Client: My target is a luciferase-like monooxygenase from Mycobacteriaceae: MTFLTVNASVAETTEEAQALLLPQLQMMGRLRTGQPLGALDLVEDAEATTMTPQAQAVVASGLRRAVVGSPTEAAEQVRALAEEFDVDEVMINPVGSARRGAEPATATARDTTLELLAKELF

The starting minibinder is: SLKIYALDIKVYKGSVFYPVPEKGKVKILDANDNILETVKYDPDADRNVTTKEVEGIPIQINFYKLKQ

A model of the two together, with the target as the first chain:
């Protein structure tokens, strides 16, 4: 594998990074358990959602596989994954969702993930 | 000498499919993992912006090298 692709959510705190990631994890949980897809939920709506045990297992698995956390934690995770899989190229796929009230055409969480990772890695 | 790239994929609200990024391509899968479309990009370019419609829904792929 010459290219490692990782889903990422990076924020000032671990808690915020995980919250921003939750909607994408739930979307994958729905997909893998035969439920219909839709647009990504807002963070607040994802936090209020009850998932089946099967879908929750998918959510938990996705959380373990993602690059998620503060900038320091996320950079360490990227480097650790690159070493584990013996790759020198990593592709960051930012997947953080939005909080209620965000401008509809913005991608603030995804932009923040890329900005914070760039600062921390370089 | 670790190289870091960004692959930022935008799919508009209401889609019933999801992207799976790989080097040089993004596969668009339905809920059953059937490939609906494969959208290519140049992985050697410093920056790529590619747009495609899949089942009437626009998809934008932005690929670039994260700068030091």
């Amino acid at each position: 594998m010459t290219f490692l692709t990782v889903n990422a959510s990076v924020a000032e705190t671990t808690e915020e990074a995980q919250a921003l990631l939750l909607p994408q994890l739930q979307m994958m949980g729905r997909l893998r358990t035969g439920q219909p897809l839709g647009a990504l939920d807002l963070v607040e709506d994802a936090e209020a959602t009850t998932m089946t045990p099967q879908a929750q297992a998918v959510v938990a698995s996705g959380l373990r596989r993602a690059v998620v956390g503060s900038p320091t934690e996320a950079a360490e995770q990227v480097r650790a994954l690159a070493e584990e899989f013996d790759v020198d190229e990593v592709m960051i796929n930012p997947v953080g969702s939005a909080r209620r009230g965000a401008e509809p055409a913005t991608a603030t969480a995804r932009d923040t993930t890329l900005e914070l990772l760039a600062k921390e890695l370089f | 000498s670790l190289k870091i790239y960004a692959l930022d994929i935008k799919v508009y609200k209401g889609s019933v499919f999801y992207p799976v990024p790989e080097k040089g391509k993004v596969k668009i899968l339905d809920a059953n993992d059937n490939i609906l479309e494969t959208v290519k990009y140049d992985p050697d370019a410093d920056r790529n912006v590619t747009t495609k419609e899949v089942e009437g829904i626009p998809i934008q792929i932005n690929f670039y090298k994260l700068k030091q």

Where do they meet?

Consultant: The binder's first strand pairs with the target strand carrying Val90 and Ile92, with helices and loops completing the site. All structures and binding effects here are predictions from scoring modelled interfaces, not measurements.

Client: Step one is V11L with A31G. Binder Val11 has no steady contact, and loop residue Ala31 grazes target Leu31.

Consultant: The pair scores above the start and becomes the baseline. Leu11 and Gly31 add no contacts, and binder Lys10 eases away from target Arg110. Reduced charge repulsion may help.

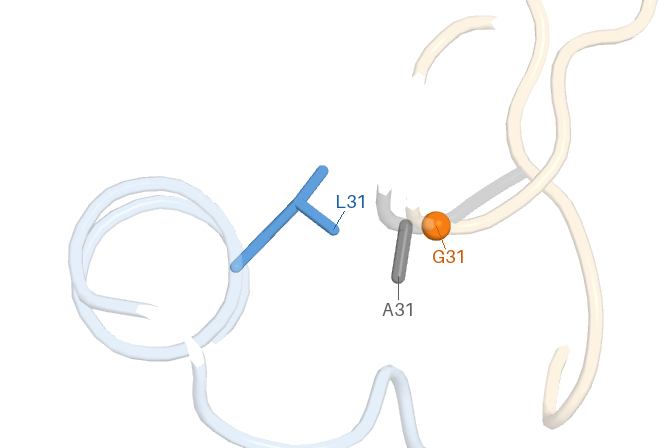
A31G beside target Leu31, with the old side chain gray, the new orange and the target blue. Each close-up shows one of several predicted models, with close polar atoms joined by dashes; the text follows the consensus of the predictions, so the two can differ.

Client: Next, D8N and Y41L? Binder Asp8 touches target Pro94 and Leu114 and salt-bridges Arg110, but sits near Asp111. Binder Tyr41 brushes target Met91.

Consultant: This is predicted to be advantageous, and both stay. Asn8 hydrogen-bonds to Asp111 and Leu41 packs against Met91. Replacing repulsion with a hydrogen bond could explain it, as could better hydrophobic packing.

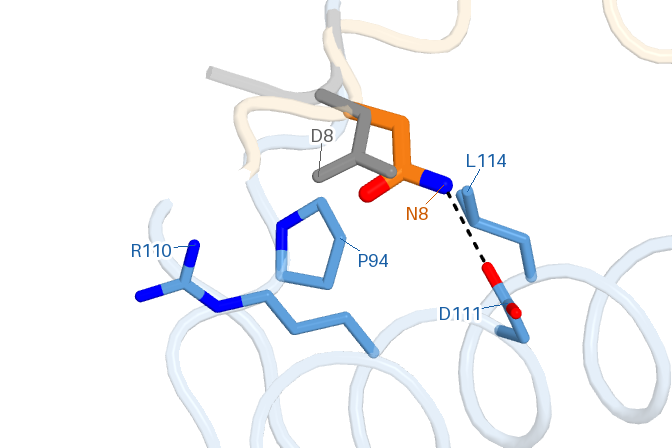
D8N among target Pro94, Arg110, Asp111 and Leu114.

Client: What about K10F, G14D and L41Y? Binder Lys10 and Gly14 skim target Arg110 and Ala39 respectively, while Leu41 meets target Met91.

Consultant: They score below the baseline. Phe10 reaches target Ala105 and Arg110, but binder positions 41 and 5 lose packing on Met91, a plausible cost.

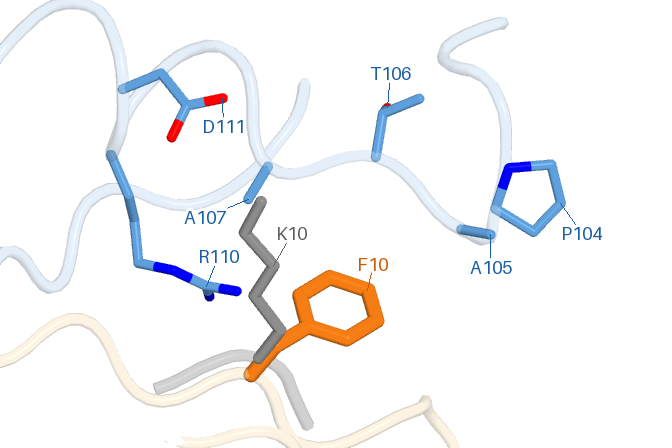
K10F near target Ala105 and Arg110.

Client: And P21Y, Y64L and L66Y? Binder Pro21 rests on target Thr5, Tyr64 grazes target Leu114, and Leu66 contacts target Leu114, Ala118 and Phe122.

Consultant: The set underperforms badly in silico. Tyr66 hydrogen-bonds to Leu114's backbone. Tyr21 lies on target Phe3 and Met91, which binder Lys23 and Leu41 lose, so its ring may displace useful neighbours.

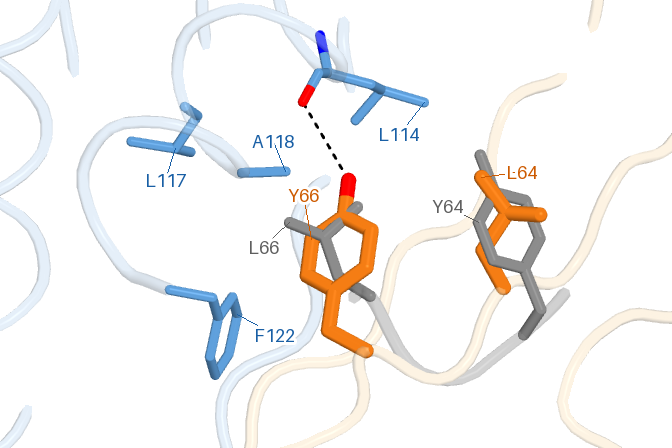
L66Y and Y64L by target Leu114, Ala118 and Phe122.

Client: How do Y18F, G31D and K67Y fare? Binder Tyr18 covers target Met28, Leu31 and Leu37. Gly31 skims those leucines, and Lys67 skims target Ala118 and Phe122.

Consultant: Far below the baseline. Phe18 keeps only Leu31, Asp31 meets Leu37, and Tyr67 adds nothing. Thinner packing and a charge against this hydrophobic patch may both hurt.

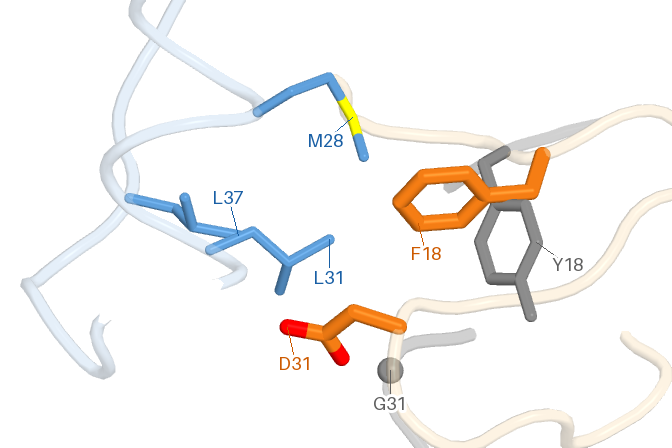
Y18F and G31D near target Met28, Leu31 and Leu37, with the old binder overlaid on the new pose.

Client: Step six is V16T, R47K and L66Y. Binder Val16 brushes the target loop around Gly38, Arg47 has no steady partner, and Leu66 sits as before.

Consultant: It outperforms the baseline in silico and replaces it. Thr16 settles on Gly38, and Lys47 stays free. Tyr66 packs among target Ile92, Leu114, Leu117, Ala118, Leu121 and Phe122, hydrogen-bonding to the helix backbone. Filling that pocket probably helps, which suggests the earlier loss with L66Y came from its companions.

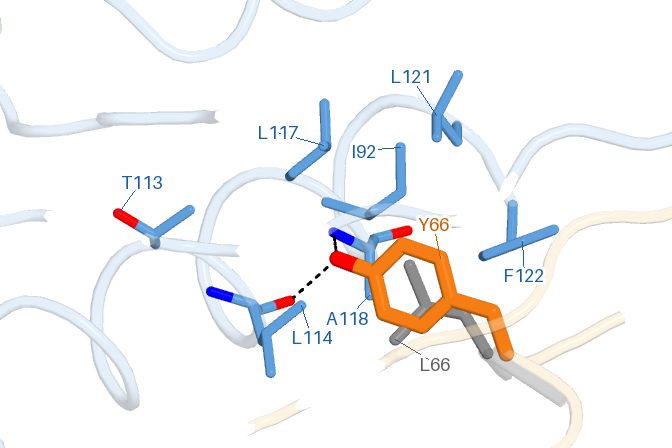
L66Y among target Ile92, Leu114, Ala118 and Phe122.

Client: What of N8I and K23L? Binder Asn8 bonds to target Asp111, while Lys23 lies on target Phe3 and salt-bridges Glu89.

Consultant: They are predicted to be severely damaging, and no reliable pose emerges. Hydrophobic side chains cannot make either polar link, a likely cause.

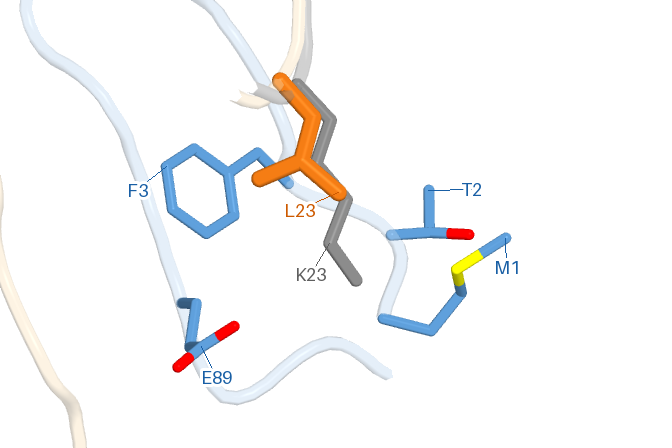
K23L near target Phe3 and Glu89.

Client: Then A6M and S15I? Binder Ala6 touches target Leu114, and Ser15 grazes target Gly38 and Ala39.

Consultant: These score far below the baseline. Ile15 remains peripheral. Met6 extends to target Ile92 and Ala118, but binder Leu2 and Ile4 lose contacts, suggesting that it crowds an occupied pocket.

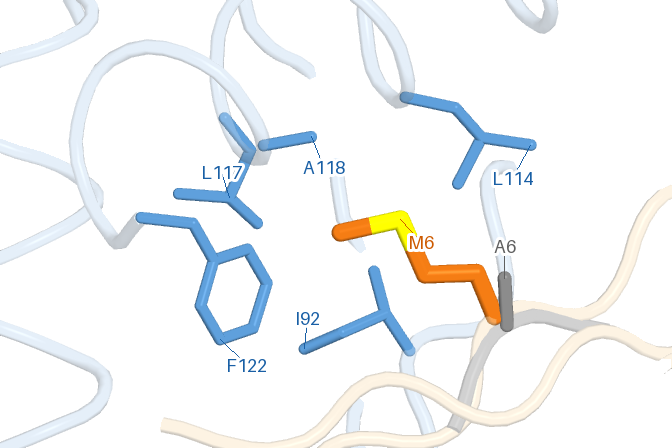
A6M against target Ile92, Leu114 and Ala118.

Client: Take N8D, P21N and K23L. Binder Asn8 and Lys23 hold their polar links, and Pro21 contacts target Thr5 and Asn93.

Consultant: The trio underperforms heavily in silico, with no trustworthy placement. Asp8 may restore repulsion, but the starting design docks with it, so suspicion also falls on the other mutations.

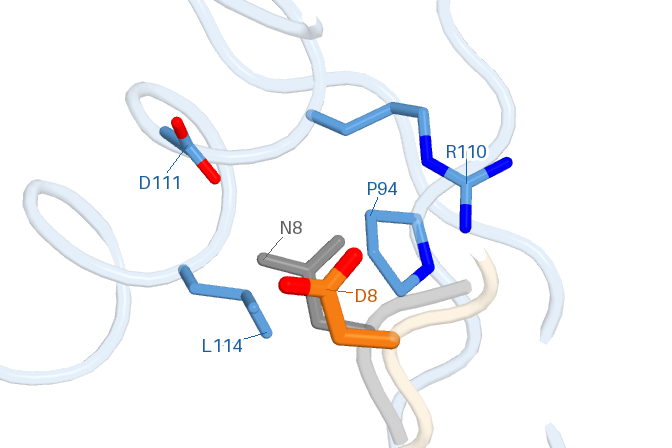
N8D near target Arg110 and Asp111.

Client: How about L2F, I9Q and Y18F? Binder Leu2 nestles among target Ala82 and Val87 through Val90. Ile9 has a backbone hydrogen bond with target Arg110, and Tyr18 covers its hydrophobic patch.

Consultant: The predicted damage is large, and the pose is uncertain. Phe2 may be too bulky, and Y18F again accompanies a loss, but neither is isolated.

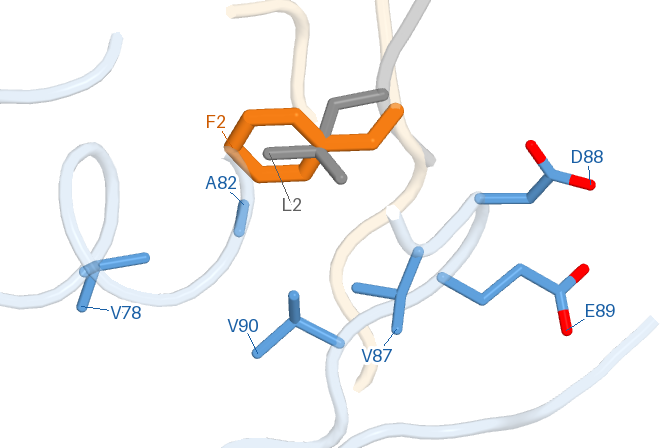
L2F beside target Ala82, Val87 and Val90.

Client: And I9L, Y18R and K23P? Their partners on the target include Arg110, Leu31 and Glu89, respectively.

Consultant: This step scores far lower, without a dependable pose. Arginine presumably suits the hydrophobic patch poorly, and proline cannot form the salt bridge.

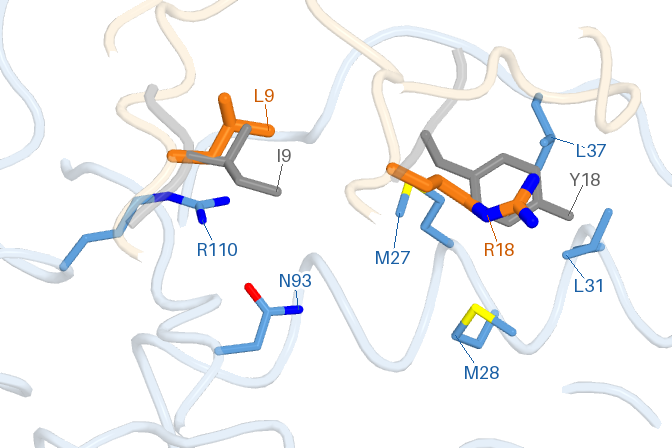
Y18R and I9L with target Met28, Leu31, Leu37 and Arg110.

Client: What happens with I4W and Y5F? Binder Ile4 touches target Ile92 and Phe122. Tyr5 pairs with the target strand and hydrogen-bonds to its Glu89.

Consultant: Together they are predicted to be very damaging, and the new contacts are unclear. Tryptophan may not fit, while phenylalanine lacks the hydroxyl for Glu89.

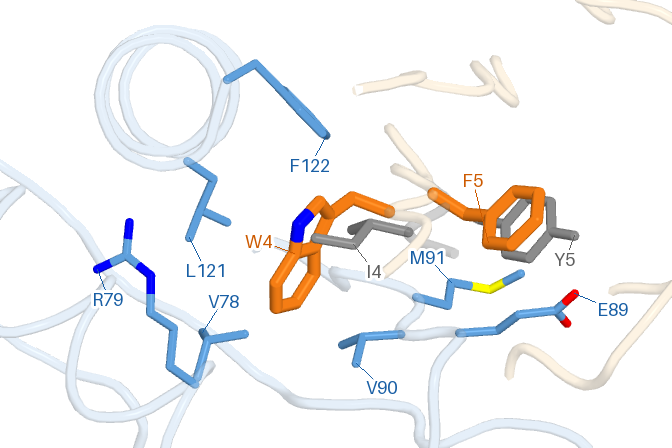
Y5F and I4W near target Glu89, Met91 and Phe122.

Client: Consider L2E and F63A. Binder Leu2 lies against target Asp88 and Glu89, among others, and Phe63 against target Met91.

Consultant: The design falls far below the baseline and cannot be placed confidently. Glu2 would bring negative charge to acidic neighbours, and Ala63 would probably uncover Met91.

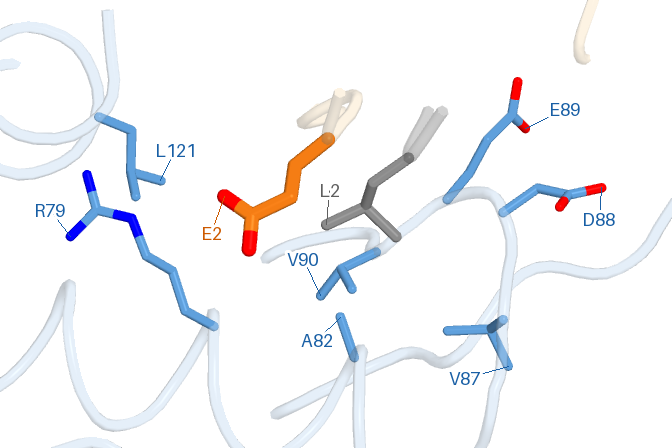
L2E beside target Asp88 and Glu89.

Client: What about L2W, K3N and F17L? Leu2 sits as before, binder Lys3 pairs with the target backbone and touches Glu89, and Phe17 skims target Leu37.

Consultant: They underperform sharply in silico, leaving the pose unresolved. Every replacement of Leu2 accompanies a large loss, hinting at a snug fit, though none comes alone.

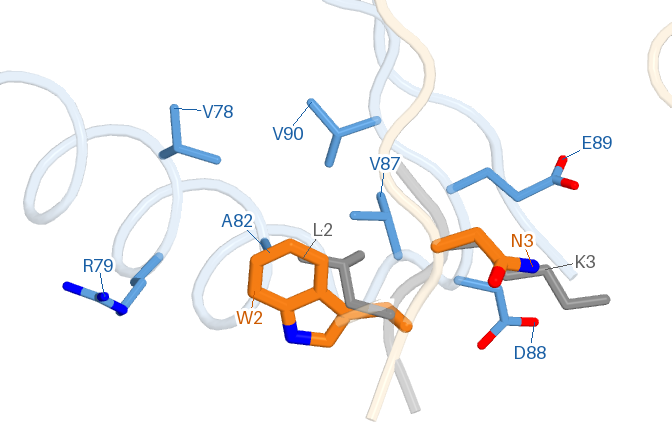
L2W and K3N by target Ala82, Asp88 and Glu89.

Client: Next are N48S, P58E and N62I, binder strand positions without steady target contacts.

Consultant: These are predicted to be advantageous and join the baseline. The new residues also lack steady partners, so contacts don't explain the gain.

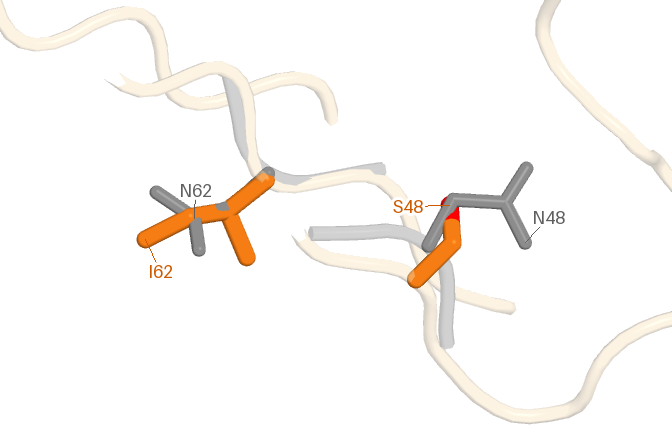
N48S and N62I, with no target residue close enough to draw.

Client: And E22L with K67R? Binder Glu22 lightly touches target Phe3, Thr5 and Met91, and Lys67 brushes target Phe122.

Consultant: The pair scores far below the baseline. Both positions stay marginal, while binder Leu2 loses packing on target Val87, Glu89 and Val90, so the harm may be indirect.

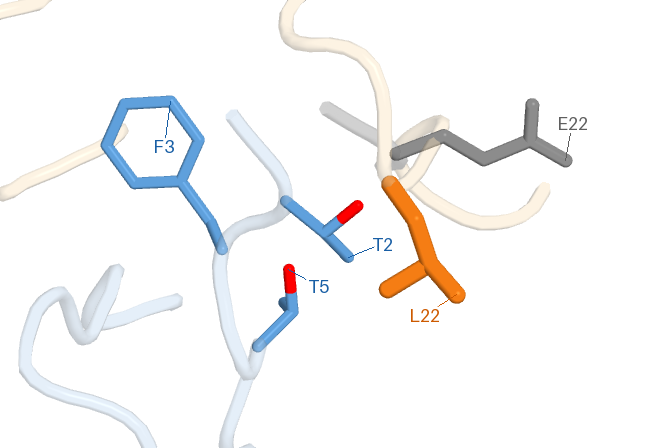
E22L near target Phe3 and Thr5.

Client: Which design is best overall?

Consultant: The one carrying D8N, V11L, V16T, A31G, Y41L, R47K, N48S, P58E, N62I and L66Y. It scores far above the start, with a confidently predicted interface: SLKIYALNIKLYKGSTFYPVPEKGKVKILDGNDNILETVKLDPDADKSVTTKEVEGIEIQIIFYKYKQ

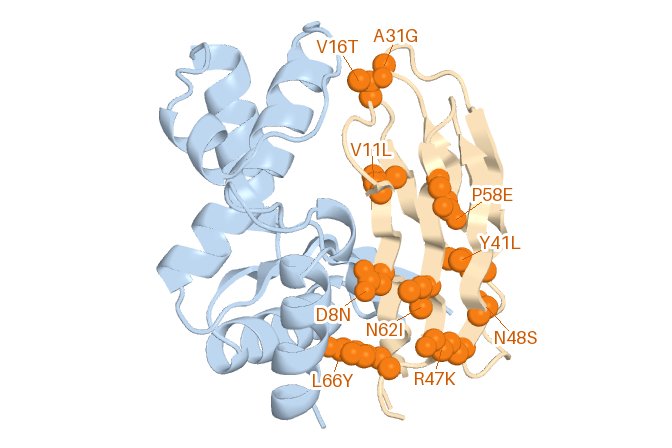
The final complex, with the target pale blue, the binder pale orange and mutated side chains as orange spheres.

Client: So what does this target want?

Consultant: The predictions favor a binder strand paired with the target's through Lys3, Tyr5 and Leu7, with aliphatic Leu2 and Ile4 and a small Ala6. On the binder, Tyr66 fills the pocket beside target Leu114, Tyr18 covers the patch around target Leu31, and hydrophobic Leu41 and Phe63 meet target Met91. Acidic sites suit hydrogen-bond donors or positive charges: binder Asn8 and Lys10 for target Asp111, and binder Tyr5 and Lys23 for target Glu89.

They disfavor extra bulk at binder positions 2, 4, 6 and 21, acids facing acids, charge on the hydrophobic patch, and loss of Lys23. Because the mutations come in groups, each single-position preference remains an inference.